Antibody substitutions against a DUF2188 domain-containing protein

The starting antibody Fv covers one face of a helix in its target, a DUF2188 domain-containing protein, along with part of a nearby strand and the N-terminus.

Target sequence: MAVDDVETYCENGIWKTRWRHSTNPFAVGGEKERQVSQGATVASWYGVDHIITNPDGTTAEHNSYCDRRESDAS

Starting design: VH: EVQLVQSGAEVKKPGSSVKVSCKASGGSLSKSVDSWVRQAPGQGLEWMGVIFLAFSFTNYAQKFQGRVTITADESTSTAYMELSSLRSEDTAVYYCARLVLDYGGSAYWGQGTLVTVSS VL: NFMLTQPHSVSESPGKTVTISCTRSSGSINGKNVQWYQQRPGSAPTTVIYEADKRPSGVPDRFSGSIDSSSNSASLTISGLKTEDEADYYCQSRDTSDLAEVFGGGTKLTVL

A model of the two together, with the target as the first chain:
């Protein structure tokens, strides 16, 4: 399985978390903060990036756990 | 401080199953990851599997695929590991290790559960 | 998949410093989360280092962790050795390619 980043996003009012290059989420539902926390957990556990996407498709946060770069959250 | 309390020791016959529980008894670990590890007598630590508690996503070591099932009850902060088709080589102390993620937490370990498989 | 190799045993006198190595067999250890666990006889493991170089609350600062990219290894260093440091020590890391957790074989530390 190739290394992939984690994305937390909102689709039709429902917060979800997926491997970024997968079409299917591995976590669905609950509040934004819960999905963000779960995505950060997975990304930190495997040492990949965690991207948090606003409902309008823009990037809200981009956190790296891979190379110890500072967070690029804008 | 967080403590993880595991269920008590068990003696099992070959071919049966065992289910070990692991519950937090202090602090909150409810947004965390539960990893299961065993240690046969005189041996090192062997990873069995992991569950991400909030969404029950599991990943199992290839050796145990098909025999291990890890589940969780988030409302009670309890994880369960069930190992089926027990053999004598499954005799070990079974540990849960729960990672408290606040974006970089360290793991807490349960006290261990001795499972003895003998005829 | 990779292996983590540790020396089987190390020994050193009280007050001295010991370093326990953990060498990764394939793929780079650099940038990976590496944990170190202490296990005293008859007890459950406890975490002494996480994320390669961080100490949990309550772990003395004489315990430190580091990464050496050139040897593809992590190290646990214990300075000012005390007799209570006598234990087995395990390193552990995770592999994103197969999502496995990998433990080293363990190192018995004797304080003489």
């Amino acid at each position: 399985m190739a290394v992939d980043d984690v994305e937390t996003y909102c689709e039709n009012g429902i917060w979800k978390t997926r491997w970024r290059h997968s079409t299917n989420p591995f976590a669905v539902g609950g509040e934004k903060e819960r999905q963000v926390s779960q995505g950060a957990t997975v990304a930190s556990w495997y040492g990949v990036d965690h991207i948090i996407t606003n409902p309008d498709g823009t990037t809200a946060e981009h956190n790296s756990y891979c190379d110890r770069r500072e967070s690029d959250a804008s | 401080e967080v403590q993880l309390v595991q269920s008590g020791a068990e003696v099992k016959k070959p071919g049966s199953s065992v289910k070990v529980s692991c519950k937090a008894s202090g602090g909150s670990l409810s947004k965390s990851v539960d990893s299961w590890v065993r240690q046969a007598p005189g041996q090192g630590l062997e990873w069995m599997g992991v569950i991400f508690l909030a969404f029950s996503f599991t990943n199992y070591a290839q050796k145990f695929q098909g025999r291990v099932t890890i589940t969780a009850d988030e409302s009670t902060s309890t994880a369960y590991m069930e190992l089926s088709s027990l053999r004598s080589e499954d005799t070990a102390v079974y540990y849960c290790a729960r990672l408290v993620l606040d974006y970089g937490g360290s793991a807490y370990w349960g006290q261990g559960t001795l499972v003895t498989v003998s005829s | 998949n990779f292996m983590l190799t540790q020396p089987h045993s190390v020994s050193e006198s009280p007050g001295k410093t010991v370093t326990i190595s953990c060498t990764r067999s394939s793929g780079s250890i650099n940038g990976k989360n590496v944990q170190w666990y202490q296990q005293r006889p008859g007890s459950a493991p406890t975490t002494v280092i996480y994320e390669a170089d961080k100490r949990p609350s309550g772990v003395p600062d004489r315990f430190s962790g580091s990464i050496d990219s050139s040897s593809n290894s992590a190290s646990l260093t214990i300075s000012g050795l005390k007799t209570e440091d006598e234990a087995d020590y395990y390193c552990q890391s995770r592999d994103t390619s197969d999502l496995a957790e990998v433990f080293g074989g363990g190192t018995k530390l004797t304080v003489l």

All structures and outcomes here are computed, and none has been confirmed by experiment. Binder residues are marked HC (heavy chain) or LC (light chain), and unmarked residues belong to the target. Numbering is sequential along each chain. Each round modifies the current lead, the best design so far.

1. Does HC K31W + HC V50L + HC Y103H + LC R94Y reduce predicted binding? Result: Yes, it reduces it. In the starting design, HC Val50 and LC Arg94 lie against Trp45, and the arginine also hydrogen-bonds to its backbone. HC Tyr103 meets Ala40, while HC Lys31 grazes Ser37 and Thr41. The variant cannot be placed reliably, so the cause is unclear.

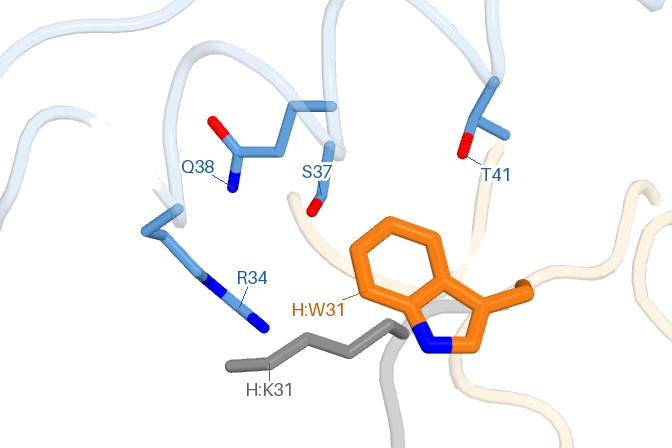
HC K31W, with the old side chain gray, the new one orange, and target Arg34, Ser37, Gln38 and Thr41 blue. Throughout, dashed lines are the polar contacts of just the one model drawn; a bond that most other predictions lack is treated as absent in the text.

2. Does LC G31I + LC T96M + LC L99I leave predicted binding unchanged? Result: No, binding goes down. Beforehand, LC Gly31 brushes Cys66, LC Thr96 rests on Val3, and LC Leu99 contacts Met1 and Tyr46. Larger or differently branched side chains may fit poorly, but there is no dependable structure to check.

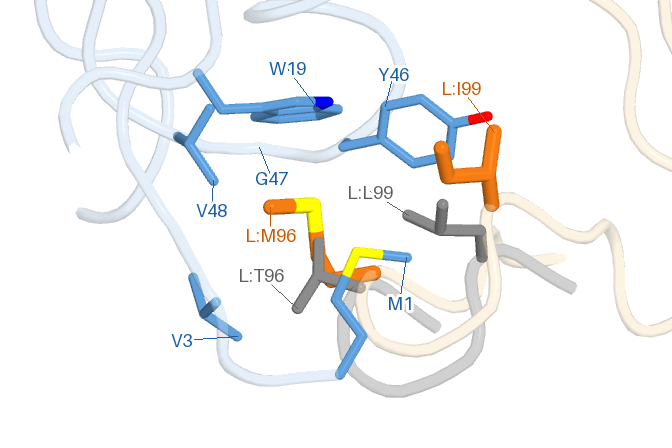
LC T96M + LC L99I overlaid on the earlier pose, near Met1, Val3 and Tyr46.

3. Does HC F52R + HC Y103N leave predicted affinity intact? Result: No, affinity drops sharply. HC Phe52 in CDR-H2 sits among Thr41, Val42, Trp45 and Tyr46, and HC Tyr103 covers Ala40. A charge probably suits the phenylalanine's largely nonpolar site badly, though the new pose is uncertain and both rings go at once.

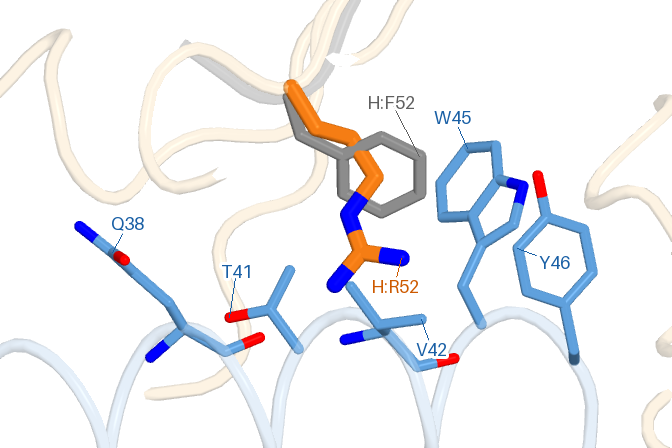
HC F52R overlaid on the earlier pose, near Thr41, Val42, Trp45 and Tyr46.

4. Does HC V33I + HC F55K + HC F57R + LC S97R reduce predicted binding? Result: Yes, it reduces it greatly. In the current lead, HC Val33 meets Trp45, HC Phe55 covers Phe26, Ala27, Gln38 and Val42, HC Phe57 skims Tyr46, and LC Ser97 shares a backbone hydrogen bond with Met1. No reliable pose emerges, but positive charges facing the hydrophobic Phe26 patch are a plausible cause.

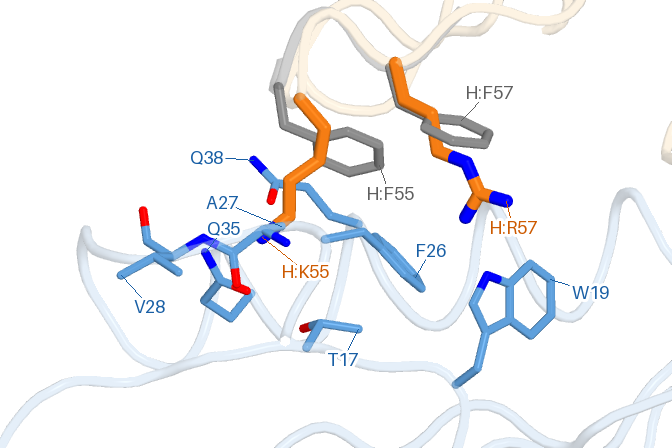
HC F55K + HC F57R overlaid on the earlier pose, near Trp19, Phe26, Ala27 and Gln38.

5. Does HC A54D + HC F55I + HC L101T + LC N33S leave predicted binding unchanged? Result: Yes, about unchanged. HC Asp54 keeps the backbone hydrogen bond to Arg34 and adds one to Gln38. HC Ile55 holds Phe26 and Gln38 but releases Ala27 and Val42, HC Thr101 loosens on Thr41, and LC Ser33 loses the bond to Ser44. The salt bridge from HC Glu74 to Arg34 also goes. These contacts seem dispensable or compensated, and the starting design remains the current lead.

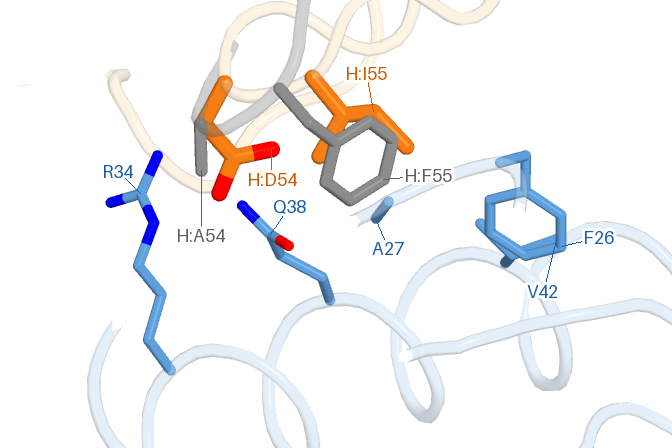
HC A54D + HC F55I beside Phe26, Arg34 and Gln38.

6. Does HC L99W + LC K32R leave predicted affinity intact? Result: Affinity actually increases, and this becomes the current lead. HC Trp99 in CDR-H3 contacts Trp45 as the leucine did, but offers a broader, aromatic surface. LC Arg32 trades a glancing contact with Arg68 for packing against oppositely charged Asp67. Either could help, and the pose also shifts.

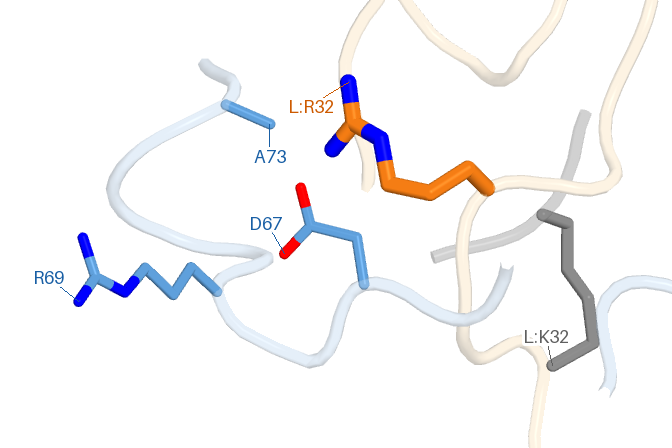
LC K32R beside Asp67, Arg69 and Ala73.

7. Does LC G31R reduce predicted binding? Result: No, binding holds. The glycine grazes Asp67, and the arginine only brushes Asp67, Asp72 and Ala73, perhaps too loosely for its charge to count. Elsewhere, HC Phe57 reaches Trp19 and HC Asn59 bonds to Tyr46, while LC Glu101 leaves Trp45. The current lead stays.

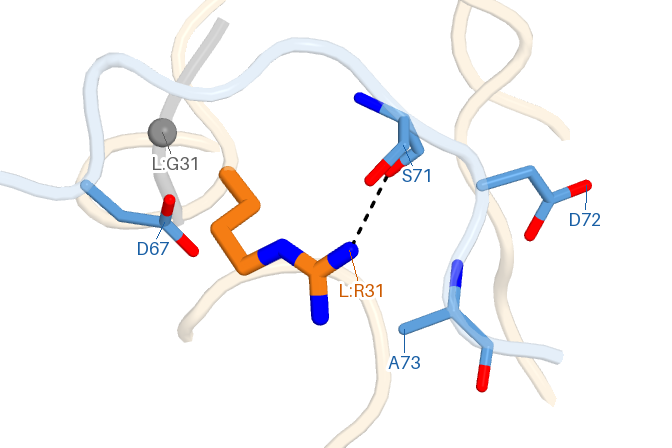
LC G31R near Asp67, Asp72 and Ala73, with the old binder overlaid on the new pose.

8. Does LC T96A leave predicted binding unchanged? Result: No, binding goes up, and the substitution is kept. This CDR-L3 threonine touches Val3 and Tyr46, whereas alanine touches only Val3, and HC Asn59 gains a hydrogen bond to Tyr46. The smaller side chain may let Tyr46 settle better. The bond alone is an unlikely explanation, since it also appears in round 7.

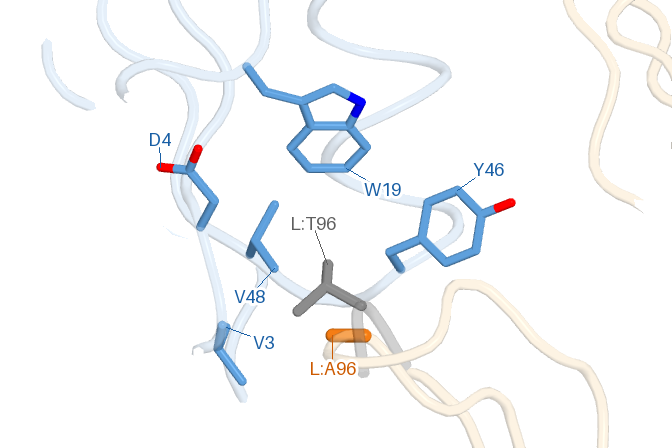
LC T96A beside Val3, Trp19 and Tyr46.

9. Does LC G31S leave predicted affinity intact? Result: Yes, affinity is intact. Serine turns the glycine's faint contact with Asp67 into backbone and side-chain hydrogen bonds. These may merely replace bonds to water, and the serine is not carried forward.

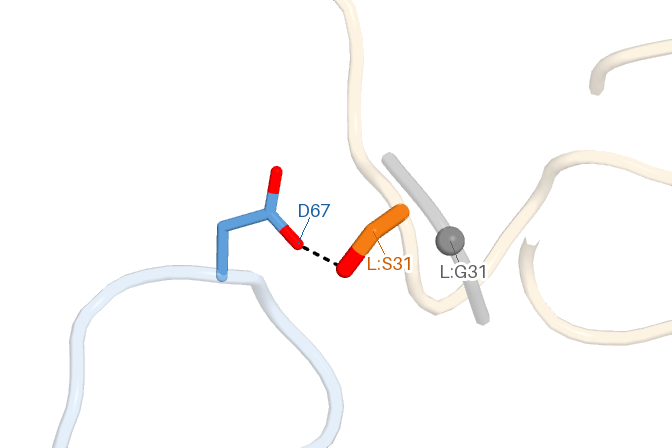
LC G31S beside Asp67.

10. Does LC R94S + LC A100I reduce predicted binding? Result: Yes, it reduces it. LC Ser94 still touches and hydrogen-bonds to Trp45, but the arginine's bond to that residue's backbone is gone. LC Ile100 skims Tyr46, where alanine had no lasting contact. HC Phe57 leaves Phe26, although the heavy chain gains contacts with Gln38, Thr41 and Ser44. Losing the arginine's reach is a likely but unproven cause.

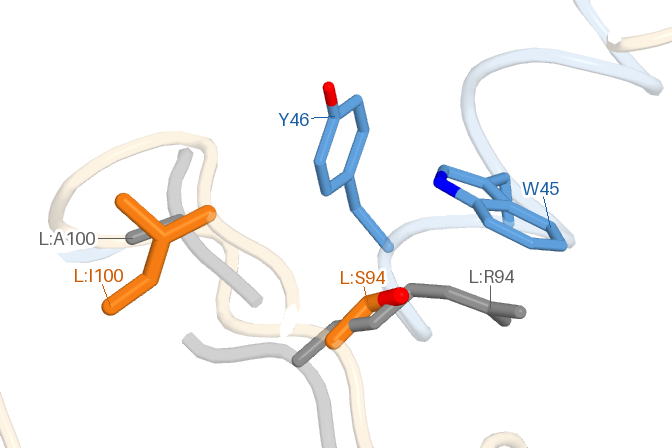
LC R94S + LC A100I beside Trp45 and Tyr46.

11. Does HC F52M + HC W99L + LC R94M leave predicted binding unchanged? Result: No, binding falls steeply. HC Phe52, HC Trp99 and LC Arg94 all line the pocket for Trp45. Removing their rings and hydrogen bonding together probably undoes that pocket, though the variant's placement is too uncertain to show it.

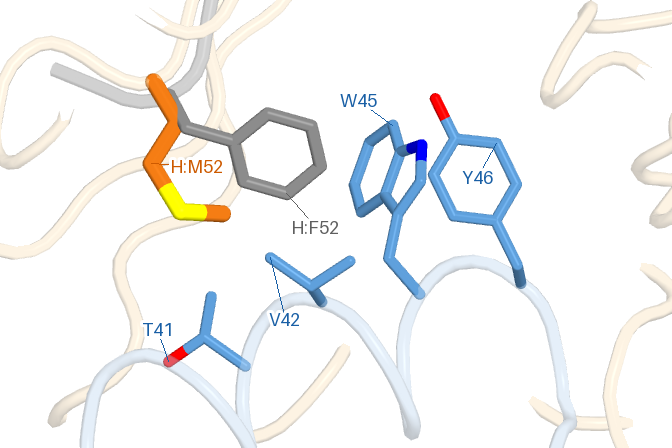
HC F52M overlaid on the earlier pose, near Val42, Trp45 and Tyr46.

12. Does HC L101T + HC Y103A + LC S97D + LC D98Y leave predicted affinity intact? Result: Yes, it is about the same, and the current lead stays. HC Thr101 keeps the contact with Thr41, and HC Ala103 gives up only light touches on Ala40 and Ser44. LC Asp97 grazes the N-terminus much as serine did, and LC position 98 still makes no stable contact. LC Arg32 adds a bond to the Ser64 backbone. The substituted positions appear fairly tolerant.

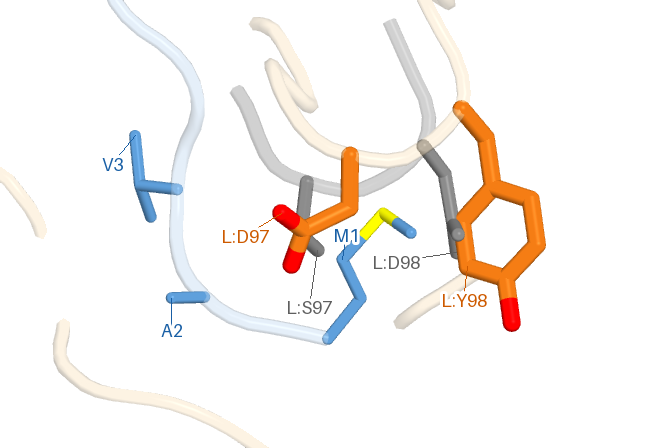
LC S97D + LC D98Y beside Met1, Ala2 and Val3.

13. Does HC A54G + HC F57M + HC L101Y + LC G31R reduce predicted binding? Result: No, it increases it, and all four are kept. HC Gly54 swaps a faint touch on Gln38 for a backbone hydrogen bond to Arg34. Flexible HC Met57 retains Phe26 and adds Val42, and HC Tyr101 rests on Ser44 instead of Thr41. LC Arg31 now lies against Asp67 and bonds to the backbones of Asp67 and Arg69. Because it makes little difference alone in round 7, the gain probably depends on its companions.

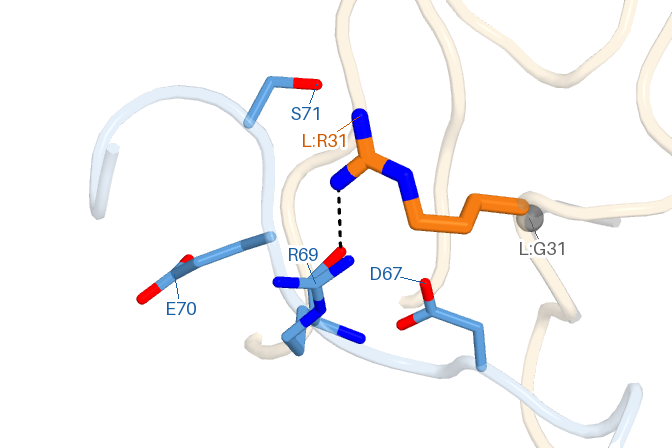
LC G31R beside Asp67, Arg69, Glu70 and Ser71.

14. Does HC F55I + LC N33V + LC L99K leave predicted binding unchanged? Result: No, binding goes up, and this becomes the current lead. HC Ile55 keeps Phe26, Ala27 and Gln38 but loses Val42. LC Val33 settles against Tyr46, which the asparagine only brushed. LC Lys99 preserves the leucine's contacts with Trp19 and Tyr46, presumably through its hydrocarbon stem, and HC Tyr101 gains Tyr65. Better packing on the target's tyrosines may explain the gain, but no substitution is isolated.

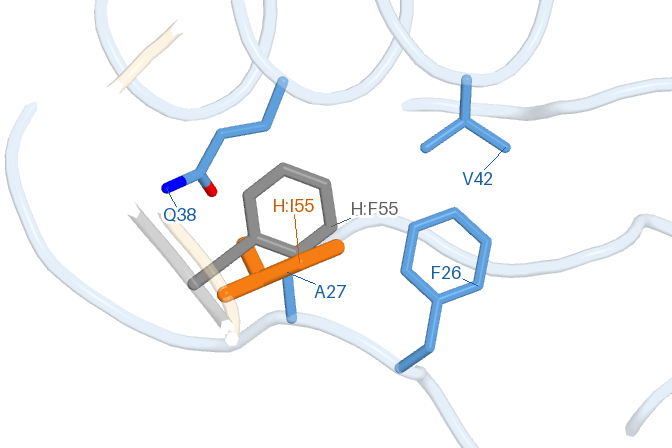
HC F55I beside Phe26, Ala27, Gln38 and Val42.

15. Does HC M57I + LC R32M + LC R94L leave predicted affinity intact? Result: No, affinity drops sharply. HC Ile57 keeps Phe26 and Val42, but LC Met32 meets Tyr46 and Gly47 instead of Tyr65, Cys66 and Asp67. LC Leu94 touches Trp45 without bonding to its backbone. The binder shifts: LC Arg31 bonds to Gly47, HC Val50 leaves Trp45, and HC Tyr101 leaves Ala40 and Ser44. The replaced arginines may hold an orientation that nonpolar side chains cannot.

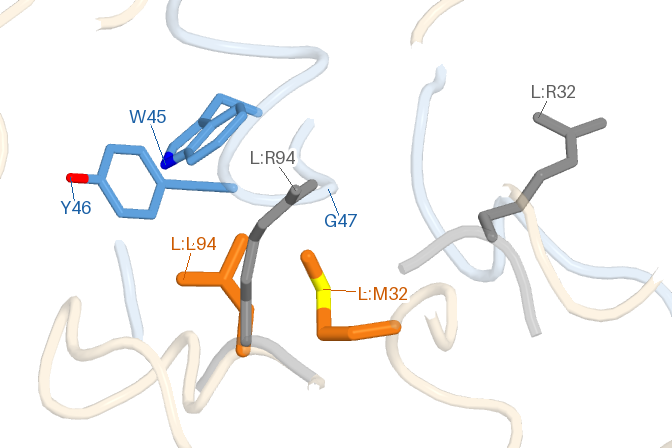
LC R32M + LC R94L near Trp45, Tyr46 and Gly47, with the old binder overlaid on the new pose.

16. Does LC S28A reduce predicted binding? Result: No, binding holds. Alanine loses the serine's packing against Arg68 but keeps its backbone hydrogen bond there, which needs no hydroxyl. Framework residue LC Ile67 also stops packing against Glu70. Both losses appear minor, and the current lead stays.

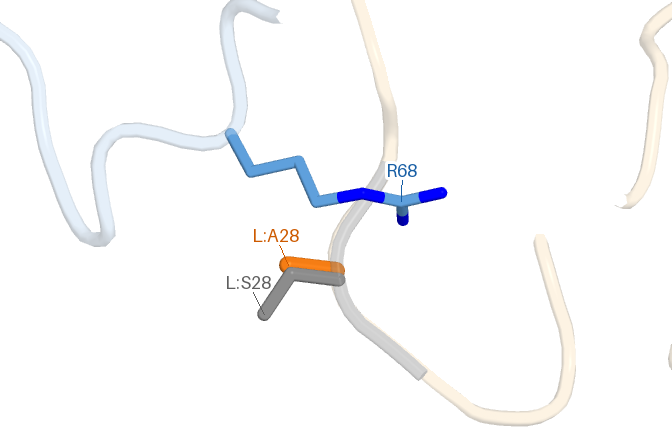
LC S28A beside Arg68.

The best design comes from round 14 and is predicted to bind far better than the start, with a confidently modelled interface. It carries HC A54G + F55I + F57M + L99W + L101Y and LC G31R + K32R + N33V + T96A + L99K.

Final design: VH: EVQLVQSGAEVKKPGSSVKVSCKASGGSLSKSVDSWVRQAPGQGLEWMGVIFLGISMTNYAQKFQGRVTITADESTSTAYMELSSLRSEDTAVYYCARWVYDYGGSAYWGQGTLVTVSS VL: NFMLTQPHSVSESPGKTVTISCTRSSGSINRRVVQWYQQRPGSAPTTVIYEADKRPSGVPDRFSGSIDSSSNSASLTISGLKTEDEADYYCQSRDASDKAEVFGGGTKLTVL

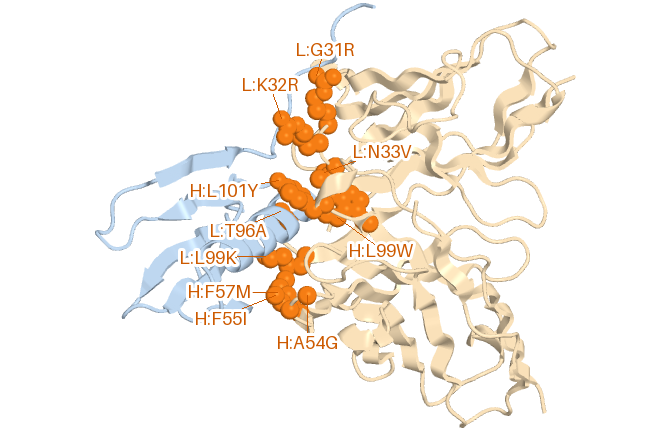
The final complex, with the target pale blue, the binder pale orange and the changed side chains as orange spheres.

The predictions favor enclosing Trp45 with aromatic HC Phe52 and HC Trp99, compact HC Val33 and HC Val50, and LC Arg94 bonded to its backbone. Around Tyr46, they favor packing from LC Val33 and LC Lys99, a hydrogen bond from HC Asn59, and small LC Ala96, the only substitution that improves a design by itself. The Phe26 patch suits hydrophobic side chains at HC 55 and HC 57. The loop around Asp67 suits LC Arg31 and LC Arg32, with HC Tyr101 bridging from the helix to Tyr65.

The predictions disfavor positive charge at HC 52, HC 55 and HC 57, removing the rings around Trp45, and every tested replacement of LC Arg94, although each warning rests on combined substitutions. Extra hydrogen bonds at the rim do not by themselves promise higher predicted affinity.